The target is a Cupin 2 conserved barrel domain-containing protein from Pseudomonadota.

Target sequence: MSAAPGPHRFDDVRVILAPNGTATTKAITPNFYAELDGEFNNFEGHILVMAHSFSEDWGMWEMHPMGDEIVVLQEGDVDFVLWRDGAEAVLNIQEPGSYVVVPQGVWHTARPHKKTSMIFFTPGQGTRNEATPG

Starting binder sequence: MEDDLTPEERREARKEDAKTAKKIVKELVRELRERGYDATEEDIRVLGNVVEPILGPDGKISARYYTYHFRVRVNGEWQPVPVSFLRVL

This is the structural model for those sequences.
């Protein structure tokens, strides 16, 4: 890698962690997600590190079958919702620096109470998105 | 799902949760003062709360288990303080 270590911003450049711990920076492009599998061995054992800001409910549920996800609050106030045992468990997060661990296989979504920014450490292999959990 | 809340119901639940957190903050400050600390609400931070449904035999929510998560400053040191209770429907 000839690129400098930083500083970087997640708004421009995200990080992919390989299974061996090697970090690769990848610039955000219109085809960012479509490129991940081809560039990173079908994303086997990889972690995507990125930031996302949002003011509206996600509207979709997400599930990561191949590992636990860590989600860290940078700013805002959000209900992070886990689908567990046929019902919604609601985790409200409002103190910057607080985080949650989303267990492998657990459907989840987010419902902000104001503009919220979070950092995600996502085991992206096989991630699914659906309008309803399960 | 019949237990899903509408957007309006979620907003009202959020307001009620915030009101509950404020009441607990006041109680924590009162308890610290009773122990001799010169405490104010600035010594309490609200991290958030967790609401977990408990299903009855019919598959409907029969109770909700609440945990409010605080950080409390005592003698200059912050420490985590969870406060939990059950609300039967």
């Amino acid at each position: 890698m000839s690129a400098a270590p930083g500083p970087h911003r997640f708004d421009d450049v995200r990080v992919i962690l390989a299974p061996n711990g090697t970090a690769t920076t990848k610039a955000i492009t219109p085809n960012f997600y479509a490129e991940l599998d081809g560039e990173f061995n079908n994303f086997e054992g990889h972690i995507l590190v990125m930031a996302h800001s949002f003011s509206e409910d996600w509207g979709m549920w997400e599930m990561h079958p191949m590992g636990d996800e860590i989600v860290v609050l940078q700013e805002g106030d959000v209900d992070f919702v886990l689908w567990r045992d046929g019902a919604e468990a609601v985790l409200n997060i409002q103190e910057p620096g607080s985080y949650v661990v989303v267990p492998q296989g657990v459907w989840h979504t987010a419902r902000p109470h104001k503009k919220t920014s979070m950092i995600f450490f996502t085991p992206g292999q096989g991630t699914r998105n659906e309008a309803t959990p399960g | 799902m019949e237990d899903d809340l509408t957007p309006e119901e979620r907003r009202e639940a959020r307001k009620e949760d915030a009101k509950t957190a404020k009441k607990i903050v006041k109680e924590l400050v009162r308890e610290l003062r009773e122990r001799g600390y010169d405490a104010t609400e600035e010594d309490i931070r609200v991290l958030g709360n967790v609401v977990e449904p408990i299903l009855g035999p019919d598959g409907k929510i029969s109770a909700r288990y609440y945990t409010y998560h605080f950080r409390v400053r005592v003698n200059g040191e912050w420490q985590p303080v969870p406060v939990s209770f059950l609300r039967v429907l």

All structures and changes in binding described here are computed predictions, not laboratory measurements.

Problem: The starting binder is the first template. What does V50K, in its first strand, do?

Solution: Predicted binding is greatly reduced. Binder V50 rests against target L91, whereas the lysine design cannot be placed reliably on the target. A charged side chain probably suits this hydrophobic contact poorly.

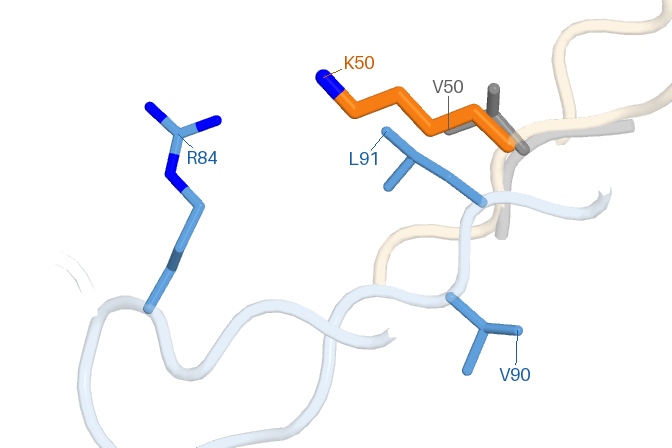
V50K overlaid on the template's pose near target R84, V90 and L91, with the old side chain gray, the new one orange and target residues blue. These views use one predicted model apiece and draw its polar contacts as dashes; only those that persist from model to model count as bonds in the text.

Problem: How does G48A, in the same strand, compare with the template?

Solution: It is predicted to bind far worse. Binder G48 only grazes target N92 and Q94, yet with alanine no dependable binding mode emerges. There may be no room for even a methyl group, or the strand may need glycine's backbone freedom.

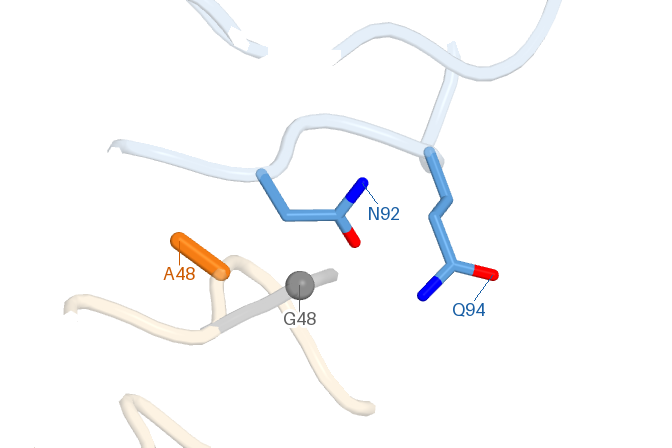
G48A beside target N92 and Q94.

Problem: V50I lengthens a hydrophobic strand side chain by one carbon. What follows?

Solution: The modelled interaction gets weaker. Valine's packing against target L91 gives way to an uncertain placement of the binder. Since both isoleucine and lysine lose ground, the site seems sensitive to size as well as polarity.

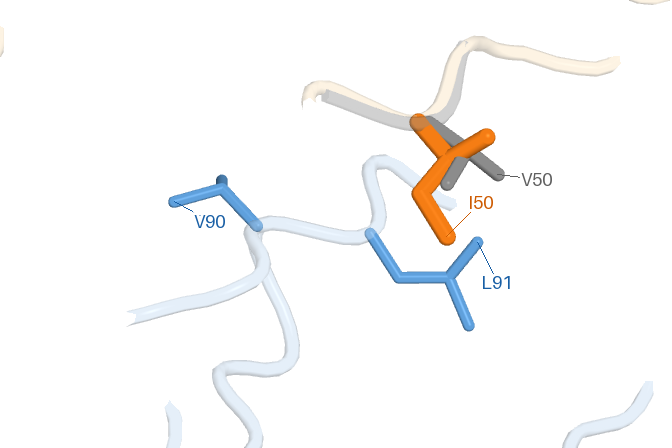
V50I beside target V90 and L91.

Problem: What is the effect of V46P, earlier in the strand?

Solution: It is predicted to destabilize the complex. Binder V46 lightly brushes target Q94 and E95, and the proline design has no well-defined docking. Proline lacks a backbone NH and restricts the chain's geometry, so it may distort the strand where it pairs with the target.

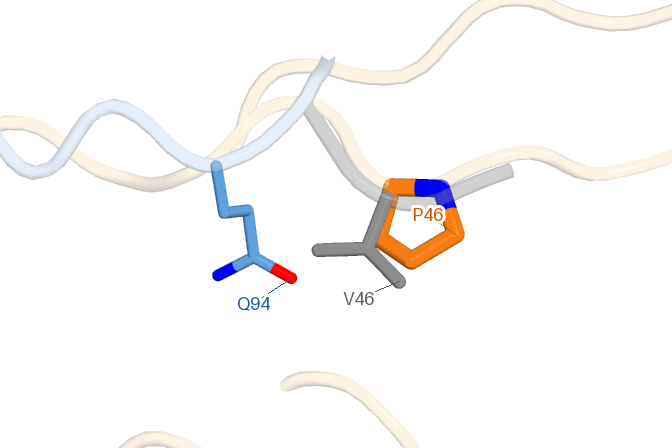
V46P beside target Q94.

Problem: R10M+R45H replaces arginines in the binder's first helix and first strand. How does this design fare?

Solution: Affinity is expected to fall sharply. In the template, binder R10 lies against the similarly charged target R111, and binder R45 forms a salt bridge with target E95. The new design's position is unresolved. Losing the salt bridge could matter, but the two substitutions cannot be judged separately.

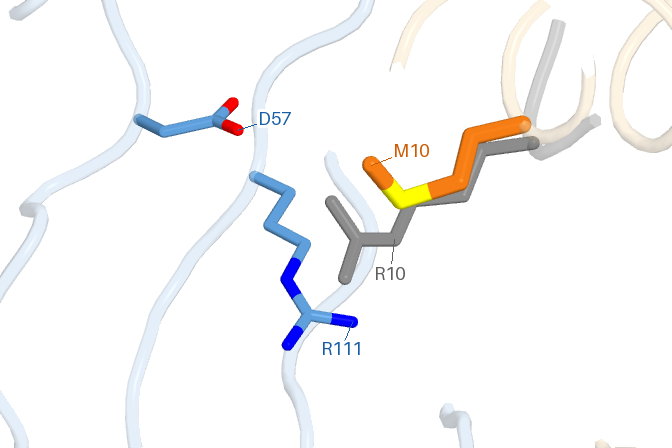
R10M overlaid on the template's pose near target D57 and R111.

Problem: What happens with R10H+L55I, which changes the first helix and the far end of the strand?

Solution: Predicted binding is reduced. Binder R10 originally touches target R111, while binder L55 skims target D85 and A87. The new complex is too uncertain to show what replaces these contacts, and either substitution could be responsible.

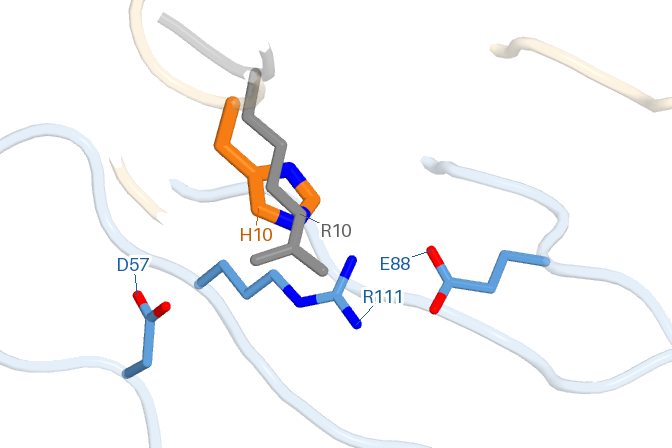
R10H near target D57, E88 and R111.

Problem: How does the complex respond to N49T, in the middle of the binder's strand?

Solution: Predicted binding is essentially unchanged. Asparagine and threonine make the same main-chain hydrogen bond with target N92. That bond needs no side-chain atoms, which may explain the tolerance. The template keeps N49.

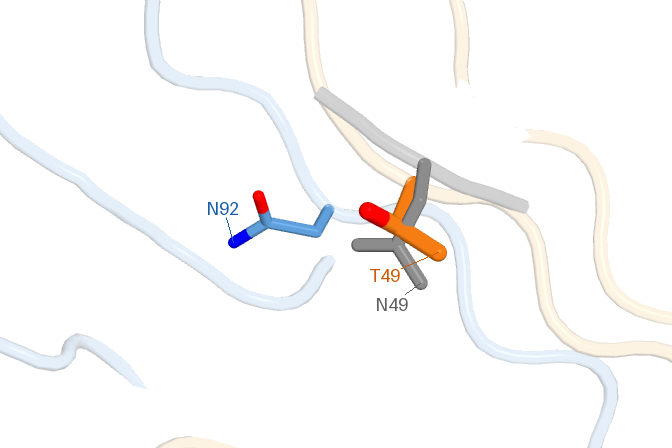
N49T beside target N92.

Problem: R14Y+L47D puts an aromatic ring on the first helix and an acid on the strand. What is the result?

Solution: The modelled interaction becomes much weaker. In the template, binder R14 leans on target H113, and binder L47 pairs its backbone with target Q94 while resting against E95. No trustworthy arrangement is found afterwards. Aspartate might be repelled by target E95, though the loss of arginine could also contribute.

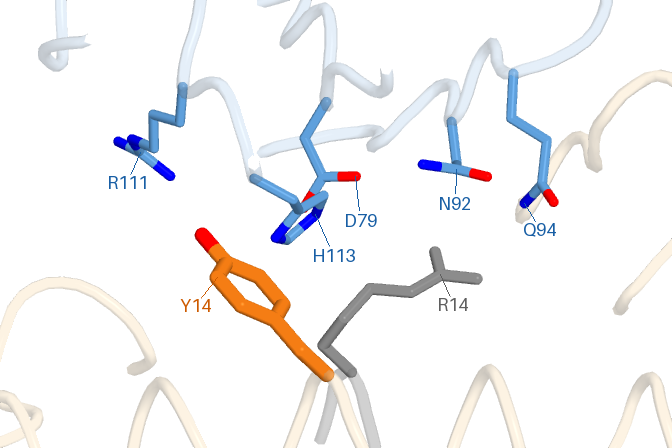
R14Y overlaid on the template's pose near target D79, R111 and H113.

Problem: What does reversing a charge on the first helix with R10D do?

Solution: It is predicted to destabilize the complex severely. Binder R10 sits against the positive target R111, so an acid might look attractive, but the aspartate design has no reliable placement. Target D57 and D79 are also nearby, and a long, positive side chain may suit this mixed surface better. The losses in the methionine and histidine designs are consistent with that reading.

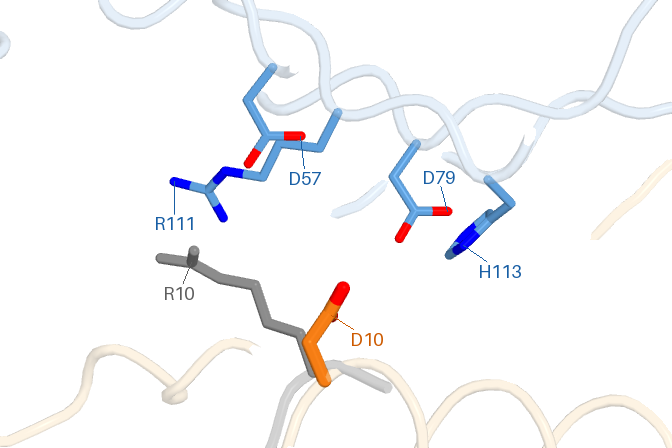
R10D near target D57, D79, R111 and H113.

Problem: D4S+V51T alters the binder's opening loop and its strand. How does it compare?

Solution: Expected affinity stays about level. Serine removes the like-charge approach of binder D4 to target E88 but makes no lasting contact. Binder T51 retains valine's backbone hydrogen bond with target V90. Both substitutions may be neutral, or their effects may cancel, and neither is kept.

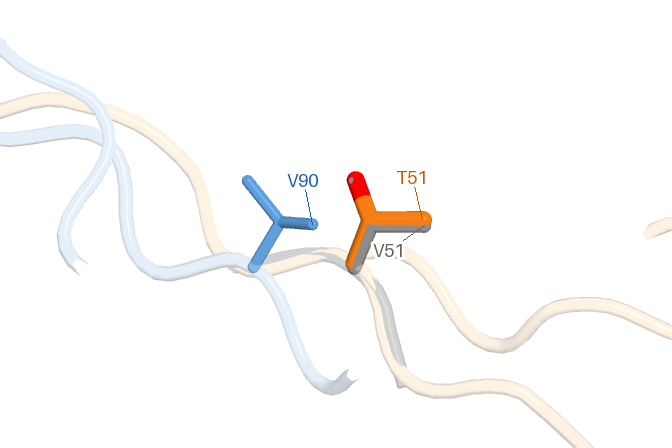
V51T beside target V90.

Problem: What comes of placing a longer aliphatic side chain in the strand with V46L?

Solution: Predicted binding is improved. Where valine hardly reaches target Q94 and E95, leucine packs against Q94. Its extra reach probably lets it cover the glutamine's methylene groups, without the backbone restrictions of proline. V46L joins the template.

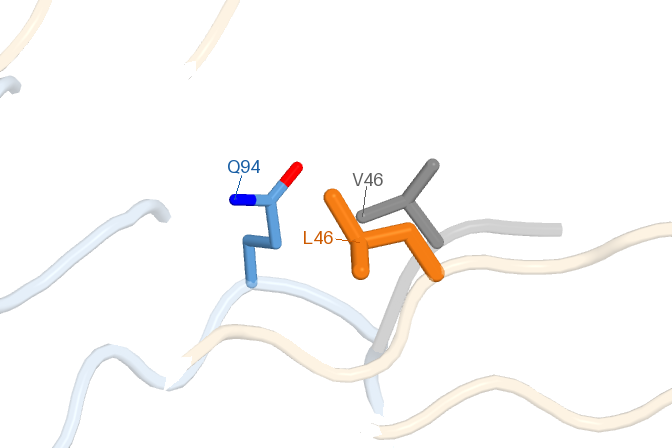
V46L beside target Q94.

Problem: On the template carrying L46, what does the strand substitution N49V do?

Solution: It is expected to enhance affinity. The backbone hydrogen bond with target N92 is present before and after, so the contacts do not explain the gain. Valine favors strands, but so does threonine, which made little difference on the earlier template, so greater hydrophobicity may play a part. N49V is carried forward.

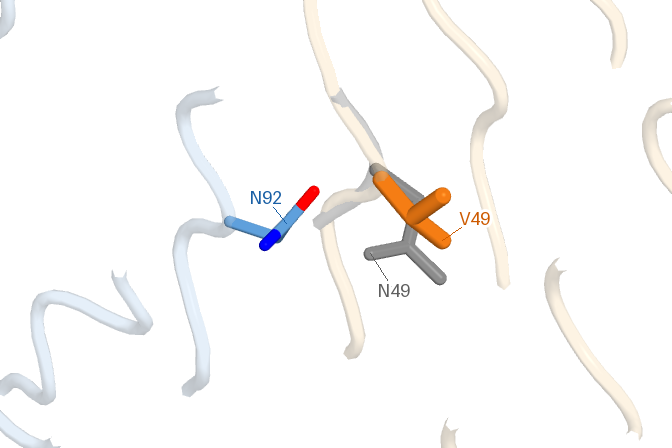
N49V beside target N92.

Problem: With V46L+N49V in place, how does G48E in the strand fare?

Solution: The design is predicted to bind much worse. Glycine's faint contact with target N92 and Q94 gives way to a complex with no settled geometry. Small, neutral alanine is also costly, which points to crowding or backbone shape more than to charge.

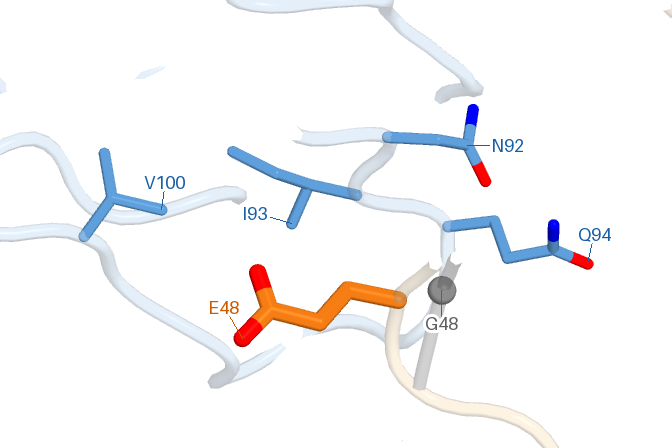
G48E overlaid on the template's pose near target N92, I93 and Q94.

Problem: What is the effect of D4T+L46R, in the opening loop and the strand?

Solution: The modelled interaction weakens. Binder T4 hydrogen-bonds to target E88, replacing aspartate's packing and like-charge approach there. Binder R46 still lies against target Q94 and adds a hydrogen bond to target N92, which binder V49 now also touches. These seemingly useful contacts do not account for the loss, and neither substitution is isolated.

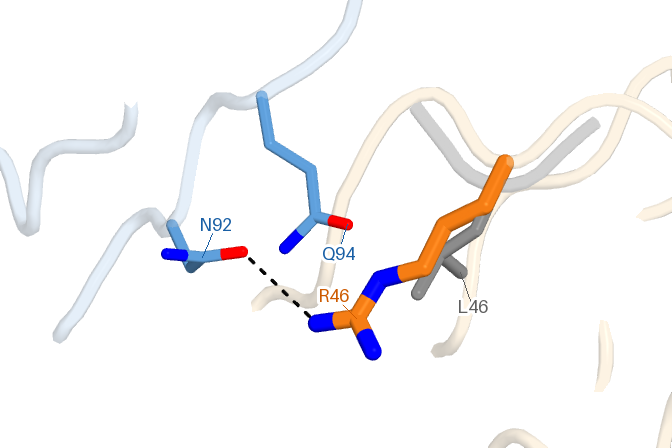
L46R beside target N92 and Q94.

Problem: L55Y sets an aromatic side chain at the strand's end. What happens?

Solution: Predicted binding drops steeply. Leucine only skims target D85 and A87, while tyrosine hydrogen-bonds to the D85 backbone. However, binder P53 loses its packing against target E88. Accommodating the rigid ring may shift the strand, at a cost greater than the new bond repays.

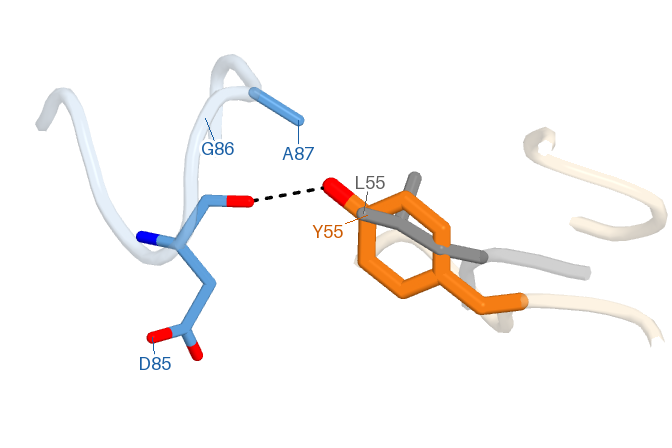
L55Y near target D85, G86 and A87.

Problem: How does an aromatic ring fare earlier in the strand, with V51F?

Solution: The modelled interaction is about as strong as before. Phenylalanine preserves the backbone hydrogen bond with target V90 and adds packing against that residue, to no evident benefit. Backbone pairing seems to be this position's main contribution, and the template keeps V51.

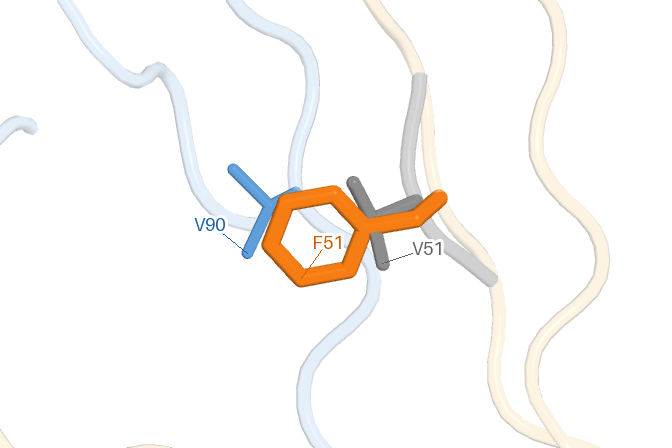
V51F beside target V90.

Problem: What follows from V51E+G56S, in the strand and the loop after it?

Solution: The pair is expected to reduce affinity greatly. Binder E51 keeps the backbone bond and gains packing with target V90, and binder position 56 has no persistent target contact either way. The contacts leave the loss unexplained. Glutamate may be unwelcome near a target strand that carries E88, or the binder's loop may need glycine.

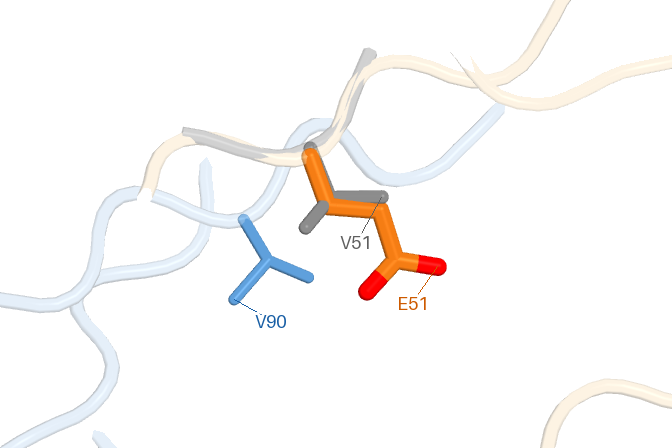
V51E beside target V90.

Problem: What does exchanging an aliphatic strand residue for an aromatic one, L46F, do?

Solution: It is predicted to bind worse. Phenylalanine rests on target Q94 as leucine does, but neighboring binder L47 loses a backbone hydrogen bond with target E95. Leucine may offer more reach than valine without the bulk that disturbs strand pairing.

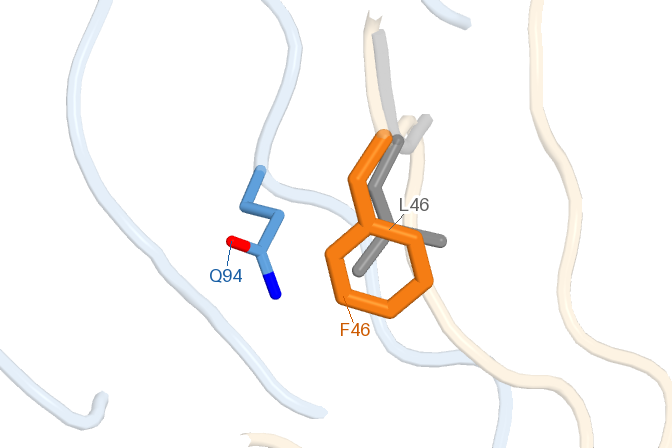
L46F beside target Q94.

Problem: A18T+L55K changes the first helix and the strand's end. How does it compare with the template?

Solution: It is predicted to stabilize the complex. Binder K55 replaces leucine's glancing contacts with a hydrogen bond to the backbone of target D85, while binder position 18 makes no steady target contact before or after. Elsewhere, binder D4 gains packing against target A87, and binder R10 against target V90. Flexible, positive lysine may fit this acidic loop more easily than tyrosine, although an indirect effect of A18T cannot be excluded. Both substitutions are kept.

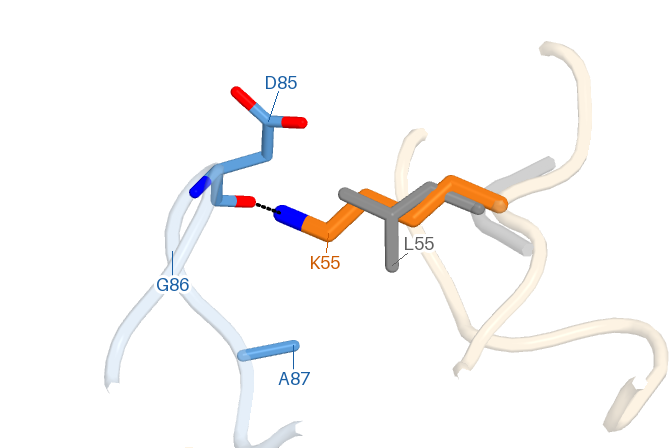
L55K near target D85, G86 and A87.

The best design overall carries A18T+V46L+N49V+L55K. It has a confidently modelled interface and is predicted to bind far better than the starting binder.

Final sequence: MEDDLTPEERREARKEDTKTAKKIVKELVRELRERGYDATEEDIRLLGVVVEPIKGPDGKISARYYTYHFRVRVNGEWQPVPVSFLRVL

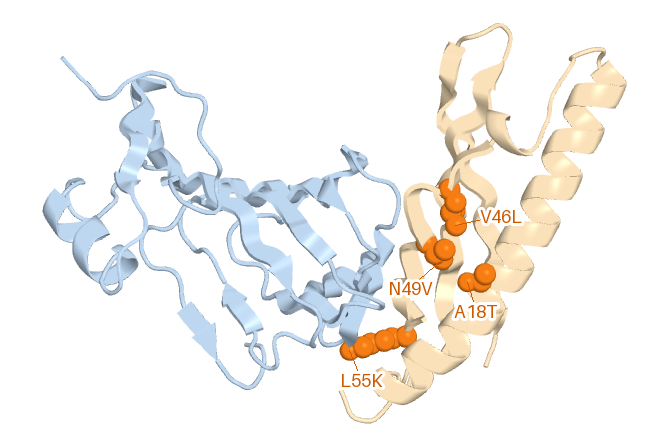
The whole final complex, with the target pale blue, the binder pale orange and the side chains of A18T+V46L+N49V+L55K as orange spheres.

For this target, the predictions favor a binder strand that pairs backbone to backbone with the target's stretch from V90 to E95. Binder L47 bonds with target Q94 and E95, binder V49 with target N92, and binder V51 with target V90. Along the binder's strand, the preferred side chains are leucine at 46 against target Q94, glycine at 48, valine at 49, and a compact valine at 50 against target L91. Binder position 51 is more permissive, accepting phenylalanine or, alongside D4S, threonine. Farther on, binder P53 covers target A87, E88 and A89, and binder K55, favored together with T18, reaches the backbone of target D85.

The predictions also favor keeping the arginines of the binder's first helix opposite the target's acids. In the final model, binder R10, R11 and R14 form salt bridges with target D79, D57 and D77, respectively, though only R10 is tested alone.

In the binder, they disfavor alanine or glutamate at 48, larger residues at 50, proline or phenylalanine at 46, tyrosine at 55 and aspartate at 10. Every design that adds an acid is predicted to bind far worse, although some carry a second substitution. An extra hydrogen bond does not by itself promise better predicted binding, especially when existing packing is lost along the way.